Improving a minibinder against an archaeal PaREP1/PaREP8 protein

The target is an archaeal PaREP1/PaREP8 family protein from unclassified Candidatus Bathyarchaeota.

Target sequence: MKRENILENITSAINYLEESMKALVEKNQKEVIRSVWRASADLEHALFLFSLMHQDENPSASWKLSPSAKQFEVGPTLVEAQDLLKEAKDSFEAQNFHEAHKKAWMARGYLLRVHDFFEKMWRKEGKTSS

Starting binder: DLEEFLEEFLEELFGKEDFDPDDVVDALMSIFGPSFNPFEVLYKARRKVKNKELLKELFEKVKDKFYDLGDEYYDQ

Here is the predicted structure of the unmutated complex.
Amino acid sequence: MKRENILENITSAINYLEESMKALVEKNQKEVIRSVWRASADLEHALFLFSLMHQDENPSASWKLSPSAKQFEVGPTLVEAQDLLKEAKDSFEAQNFHEAHKKAWMARGYLLRVHDFFEKMWRKEGKTSS
Amino acid sequence: DLEEFLEEFLEELFGKEDFDPDDVVDALMSIFGPSFNPFEVLYKARRKVKNKELLKELFEKVKDKFYDLGDEYYDQ
């Protein structure tokens, strides 16, 4: 019954990202992946609810992350996503809903990069059957 | 592109009142893996959905599958 509350979904995503970072330090890859997937699902739910709140507002092209020239790293990427969600939560509580939506959407971009990383790792491990 | 084709197909389906949400969820999950975001397909189709409550049901079902997907790929 908490599926319609933007703040609850953002907060839950922040908490799962915290668990993912703890799991990363502990080198527990299963828990990193589980926590990241759950954070992603909560974030997508929040973004869906944002879209219902705004009706006709689509994410701006300026909200998308450019391809990074820097080397991708899971830990820093998770930190960036969590920081953006904390800012989105603060913005939402201040009733700055446009900014909250923008920051949540940008966090989504970082989490998509993490998903891509784990998918490539999974393919690589599947190919090392020898 | 397969993703764009599926989005168009789903948008047409969402305009109808008589479709089975479980079939849509199964199709999304059978084609898309952990590296692909099924929520984006639902998000893009939201403007054409006639039944908002059915869209919410679909989103909740996909969310539940996405939770399970993380467990399945790395717990087995």

Every structure and outcome here comes from a computed prediction, not a laboratory measurement.

Q: In the starting binder, Phe59 rests on target Glu44, His45 and Phe48, and Glu60 on target Arg3. Are the swaps F59W and E60Q expected to increase affinity?

A: No change is expected, so the start remains the incumbent, the design to beat. Trp59 keeps target His45 and Phe48 but leaves Glu44, while Gln60 only grazes His45. A larger ring seems to add little.

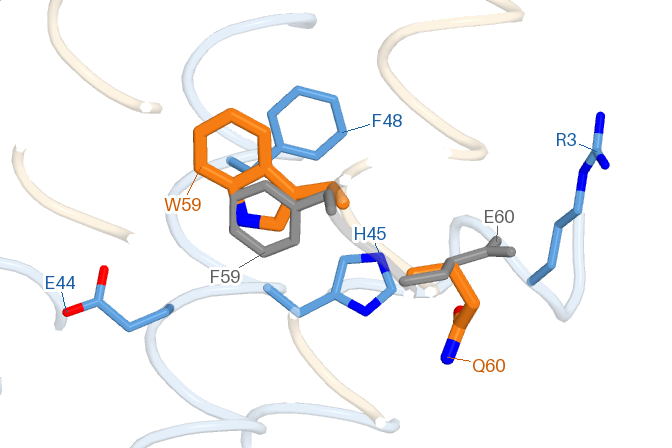
F59W and E60Q near target Arg3, Glu44, His45 and Phe48, with old side chains gray, new ones orange and target residues blue. Dashes in these pictures mark polar contacts in a single prediction; some don't hold up in repeat predictions, and the text doesn't count them.

Q: Binder Leu55 lies against target Phe48, and binder Glu60 against Arg3. What do L55F and E60P do to the predicted interaction?

A: Nothing notable, and the incumbent stays. Phe55 takes over the contact with target Phe48, and Pro60 skims His45. The contact with target Arg3 looks dispensable.

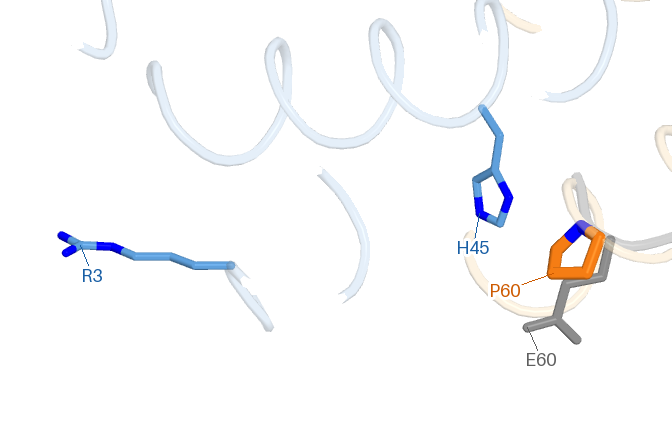
E60P near target Arg3 and His45.

Q: Binder Phe66 sits against target Trp37, Ala41 and His115. Does F66W reduce predicted affinity?

A: No, it raises it, giving a new incumbent. Trp66 keeps those neighbors and adds a hydrogen bond to the backbone of target Trp37. Tryptophan's ring NH can donate a bond that phenylalanine cannot, which probably contributes to the gain.

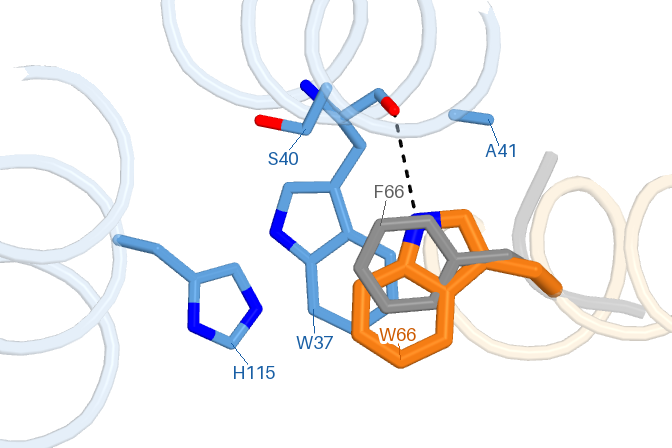
F66W among target Trp37, Ser40, Ala41 and His115.

Q: Binder Asp75 has no lasting contact with the target. Does D75F compromise recognition?

A: No, predicted recognition is unaffected, and the swap is dropped. Phe75 reaches target Lys30, but binder Tyr73 loses touch with target Trp37, so one contact may simply offset the other.

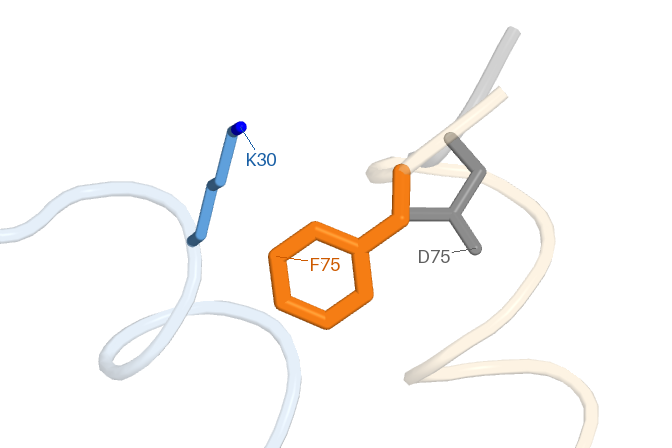
D75F beside target Lys30.

Q: Binder Leu55 meets target Phe48, and binder Glu60 now only brushes His45. With L55Y and E60R, would the binder be predicted to hold on more firmly?

A: No, less firmly, so neither is kept. Tyr55 still meets target Phe48, Arg60 finds no stable partner, and binder Trp66 loses its hydrogen bond to the target backbone. Since phenylalanine was tolerated at 55, the added hydroxyl or the charge reversal at 60 could be responsible.

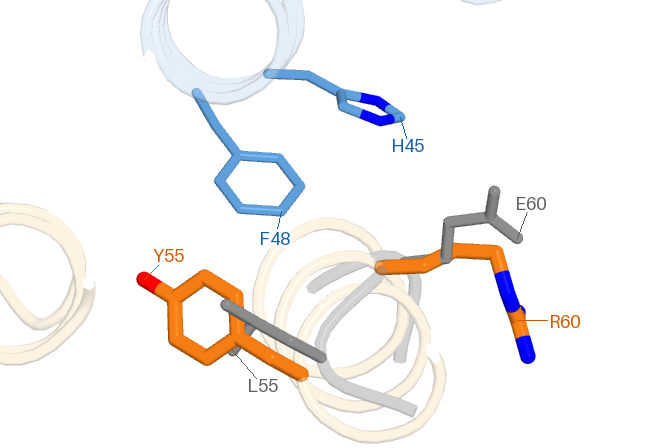
L55Y and E60R near target His45 and Phe48.

Q: Binder Phe39 covers target Ala41 and Glu44, and binder Phe59 covers Glu44, His45 and Phe48. Are F39I and F59H expected to increase affinity?

A: No, a large decrease is expected, and the incumbent stands. The binder can no longer be placed reliably on the target. Shrinking both side chains may undermine their shared packing around target Glu44, though neither swap can be blamed individually.

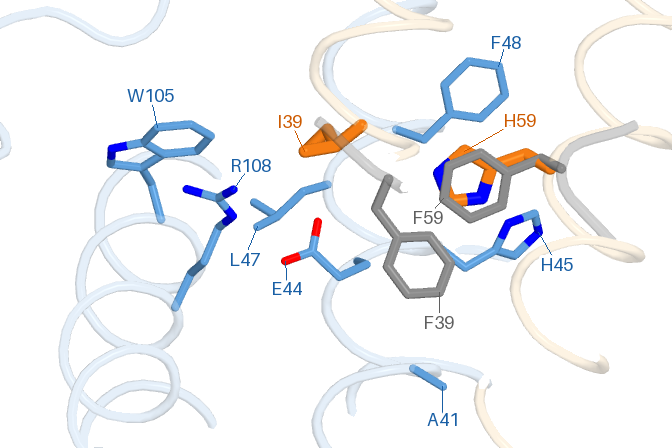
F39I and F59H with nearby target residues, including Ala41, Glu44, His45 and Phe48.

Q: Binder Phe59 still spans target Glu44, His45 and Phe48. What does F59E alone do to the predicted interaction?

A: It holds about steady, and Phe59 stays. Glu59 lies against target His45 and Phe48 and hydrogen-bonds to His45, perhaps offsetting the hydrogen bonds that binder Lys63 and Trp66 lose. Evidently this position need not be aromatic.

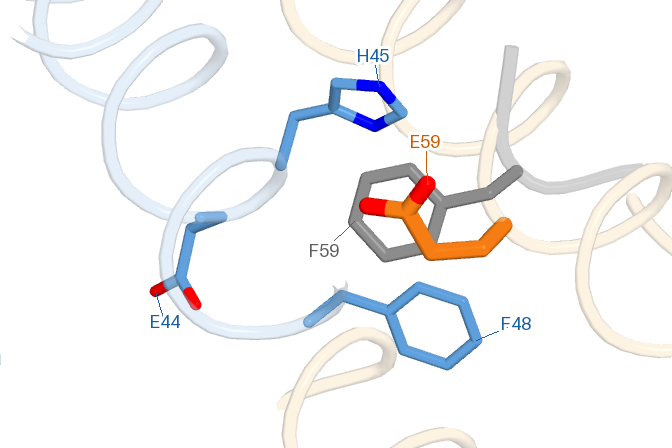
F59E beside target Glu44, His45 and Phe48.

Q: Binder Tyr67 leans on target Arg38 and Ala41 and hydrogen-bonds to Asp42, while binder Leu69 grazes Trp37. Do Y67D and L69I reduce predicted affinity?

A: No, they leave it about as is, and neither is adopted. Asp67 forms a salt bridge with target Arg38, which may make up for the lost ring and hydroxyl. Ile69 remains at the fringe of target Trp37.

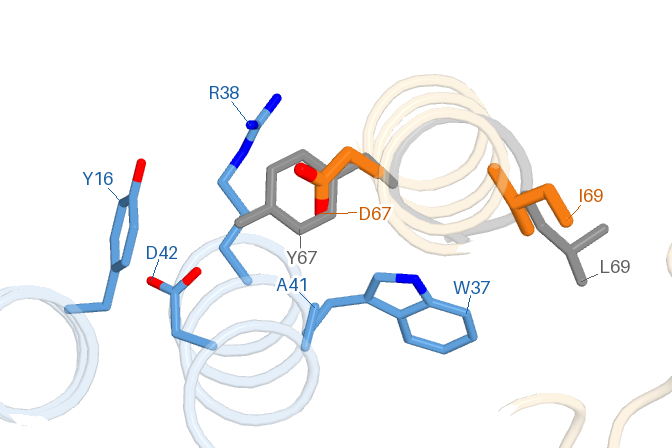
Y67D and L69I near target Tyr16, Trp37, Arg38, Ala41 and Asp42.

Q: Binder Lys63 forms a salt bridge with target Asp42, hydrogen-bonds to Asn9 and His45, and lies against Ala41. Binder Leu55 touches target Phe48. Do L55I and K63L compromise recognition?

A: Yes, predicted recognition suffers, and both are discarded. No dependable binding arrangement emerges. Leucine can make none of lysine's polar bonds, a likely cause, although branched isoleucine at 55 may also fit poorly.

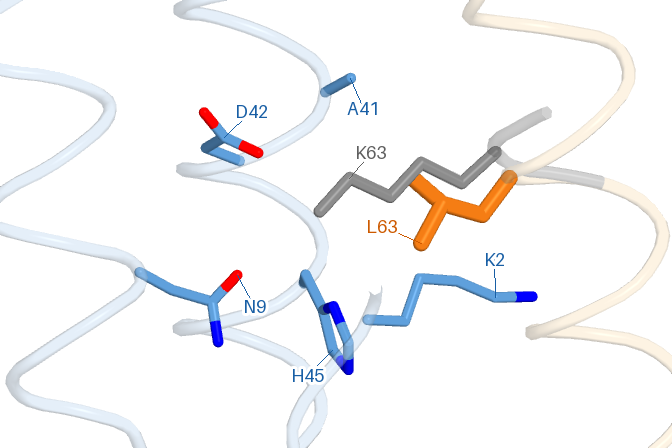
K63L near target Asn9, Ala41, Asp42 and His45.

Q: Binder Arg47 hydrogen-bonds to target Asn58 and the backbone of Asp56 and Glu57, while binder Lys63 pairs with Asp42. Would R47E and K63E give a firmer predicted hold?

A: No, a weaker one, so the incumbent remains. Glu47 hardly reaches target Asn58. Glu63 still bonds to target His45 but puts a negative charge beside Asp42. That repulsion plausibly hurts, as may the lost bonds at 47, despite new hydrogen bonds from binder Asn37 and Tyr43 to target Glu44.

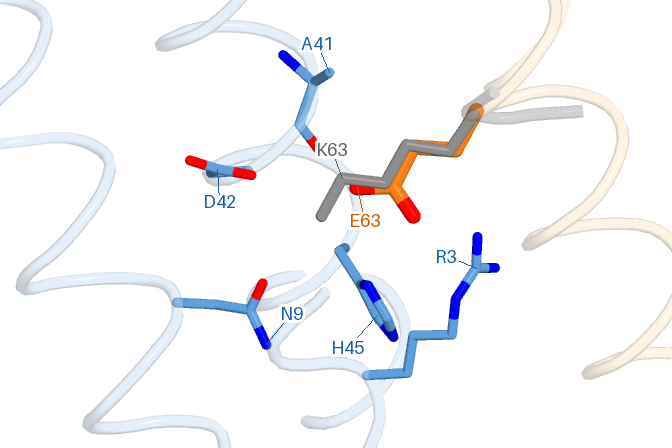
K63E near target Asn9, Ala41, Asp42 and His45.

Q: Binder Asn37 skims target Glu44, Arg108 and Leu112, and binder Tyr43 rests on Ser51, Pro59 and Trp105. Are N37R and Y43E expected to increase affinity?

A: Yes, an increase is expected, and both enter the incumbent. Glu43 packs against target Phe48 and Ser51 and hydrogen-bonds to Ser51, while Arg37 has no consistent partner. Binder Phe36 also settles onto target Glu44 and His115, so the benefit may come partly from repacking nearby.

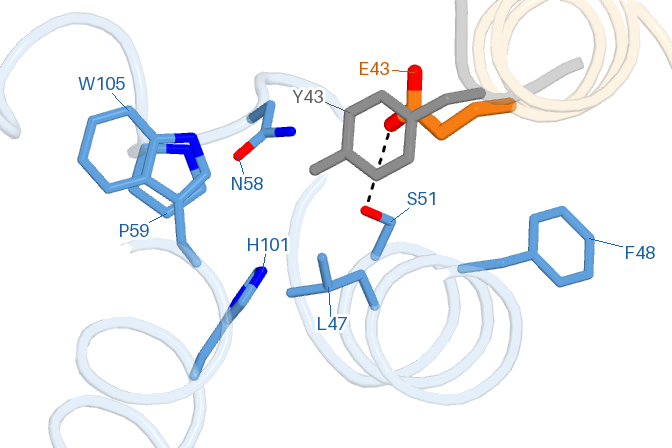
Y43E with surrounding target residues, including Phe48, Ser51, Pro59 and Trp105.

Q: Binder Glu43 now meets target Phe48 and Ser51, and binder Phe59 meets Glu44, His45 and Phe48. What do E43D and F59L do to the predicted interaction?

A: They loosen it greatly and are rejected. Asp43 scarcely reaches either partner and loses the hydrogen bond, probably because it is shorter. Leu59 keeps target His45 and Phe48 but not Glu44. That same loss was tolerated with tryptophan and glutamate, which casts suspicion on Asp43 without clearing Leu59.

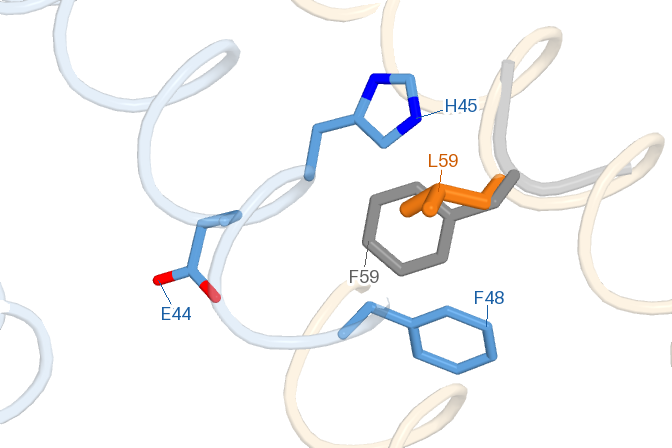
F59L beside target Glu44, His45 and Phe48.

Q: Binder Leu55 contacts target Phe48. Binder Tyr67 contacts target Tyr16, Arg38 and Ala41 and hydrogen-bonds to Asp42. Do L55P and Y67F reduce predicted affinity?

A: Yes, sharply, and the incumbent is unchanged. The binder's position becomes uncertain. Proline lacks the backbone NH that a helix relies on and may distort the binder's fourth helix. It is the likelier culprit, since an earlier round gave up the Tyr67 hydroxyl without harm.

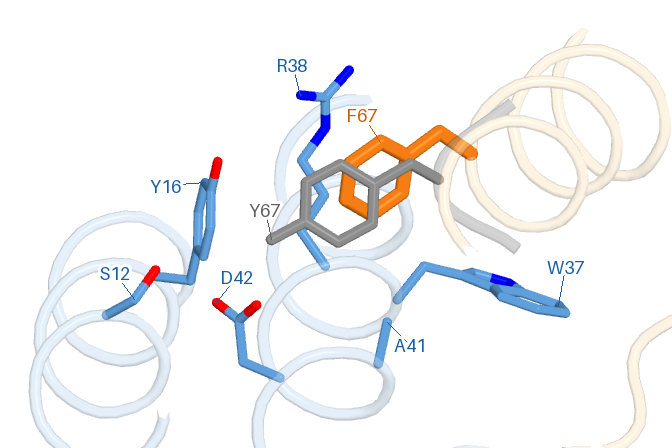
Y67F near target Tyr16, Arg38, Ala41 and Asp42.

Q: Binder Arg47 now lies against target Glu57, and binder Lys52 only brushes target Leu52. Do R47L and K52L compromise recognition?

A: No, predicted recognition improves, and both are carried forward. The binder's new leucines make only glancing contact, 47 with target Asp56 and 52 with target Leu52, while binder Trp66 regains target His115. These small shifts do not clearly explain the gain.

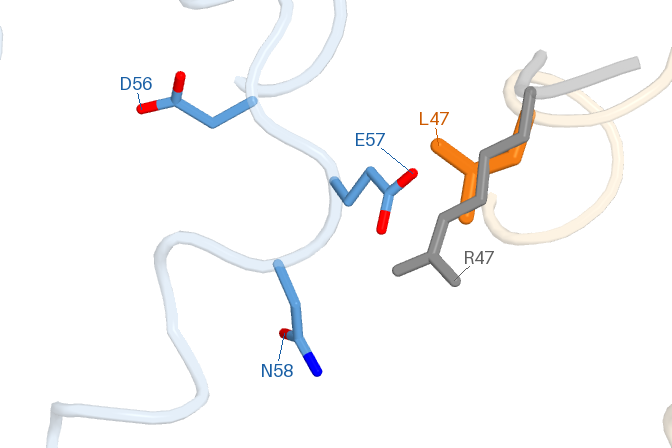
R47L near target Asp56, Glu57 and Asn58.

Q: Binder Asp1 has no steady partner, while binder Tyr67 touches target Tyr16, Arg38 and Ala41 and bonds to Asp42. With D1S and Y67I, is a firmer hold predicted?

A: Yes, and this becomes the incumbent. Ser1 remains unengaged, and Ile67 packs against just target Arg38 and Ala41. Elsewhere, binder Pro34 meets target Trp37 and binder Arg46 bonds to the Ser51 backbone, while binder Glu43 loses its bond to Ser51. A compact nonpolar side chain at 67 may seat the helix better, though Ser1 could contribute too.

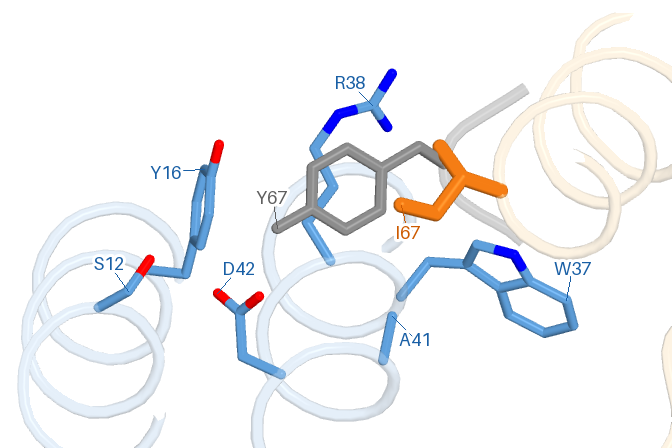
Y67I near target Tyr16, Arg38, Ala41 and Asp42.

Q: Binder Pro21, in the second helix, makes no regular target contact, and binder Pro34, in a loop, rests on target Trp37. Are P21L and P34V expected to increase affinity?

A: Yes, an increase is expected, and both are kept. Leu21 is likewise unengaged and Val34 still rests on target Trp37, so the contacts offer no explanation. Replacing the prolines may steady the binder's helix or relax its loop.

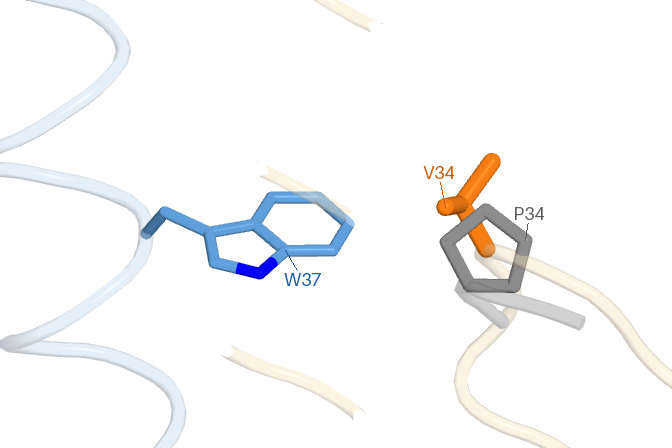
P34V beside target Trp37.

Q: Binder Glu43 now only skims target Phe48 and Ser51, and binder Asn51 has no lasting partner. What do E43I and N51D do to the predicted interaction?

A: Little changes, so the incumbent stays. Ile43 packs against target Phe48, and Asp51 remains unengaged. By now the glutamate at 43 appears replaceable, perhaps because its hydrogen bond to target Ser51 has already gone.

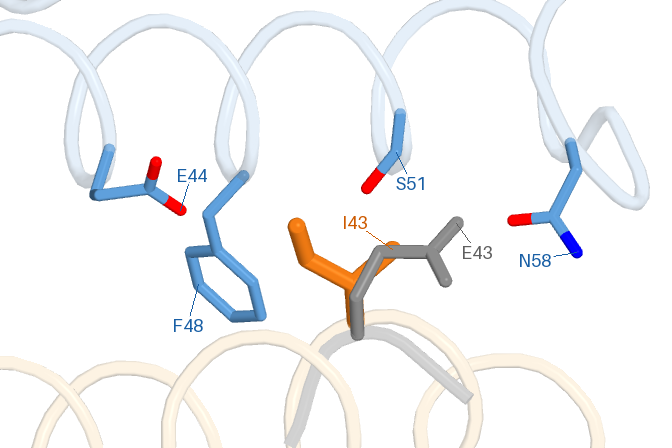
E43I near target Glu44, Phe48, Ser51 and Asn58.

Q: Binder Glu43 grazes target Phe48 and Ser51, and binder Ile67 sits against Arg38 and Ala41. Do E43L and I67A reduce predicted affinity?

A: Yes, they reduce it, and both are dropped. Leu43 meets target Phe48 much as the tolerated isoleucine did, but Ala67 hardly reaches target Trp37, Arg38 or Ala41. The lost packing at 67 is the more probable cause.

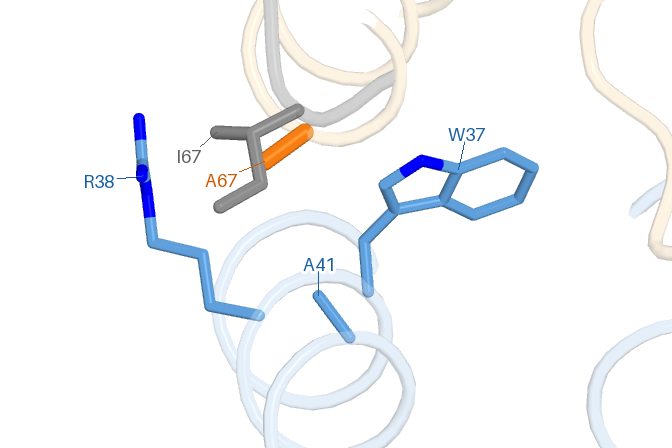
I67A near target Trp37, Arg38 and Ala41.

The best design combines D1S, P21L, P34V, N37R, Y43E, R47L, K52L, F66W and Y67I. It is predicted to bind far better than the start, with a confidently modelled interface.

Final binder: SLEEFLEEFLEELFGKEDFDLDDVVDALMSIFGVSFRPFEVLEKARLKVKNLELLKELFEKVKDKWIDLGDEYYDQ

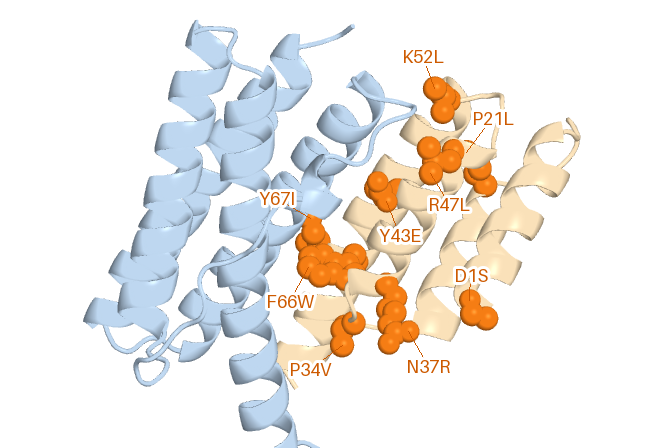
The final complex, with the target pale blue, the binder pale orange and side chains that differ from the start as orange spheres.

The predictions favor a binder whose fourth helix lies along the target face running from Trp37 to Phe48. There they favor tryptophan at 66 against target Trp37 and Ala41, and lysine at 63 to pair with target Asp42 and bond to Asn9 and His45. Position 67 seems to need enough reach to engage target Arg38, with isoleucine in the best design and aspartate tolerated. Leucine or phenylalanine at 55 suits target Phe48, while 59 accepts phenylalanine, tryptophan or glutamate against target His45 and Phe48.

The modelled interface also draws on the third helix, where binder Phe36 and Phe39 cover target Glu44, binder Glu40 pairs with target Arg108, and binder Arg46 bonds to the target backbone around Ser51. Glutamate or isoleucine serves at 43. At the far end, binder Asp71 pairs with target Arg38, and binder Tyr73 and Tyr74 engage target Glu119 and Trp122. Of these, only positions 39 and 43 were varied.

The predictions argue against glutamate or leucine at 63, proline at 55, alanine at 67, aspartate at 43, and shrinking Phe39 and Phe59 together. Each warning comes from paired swaps, so the blame placed on any single residue is an inference.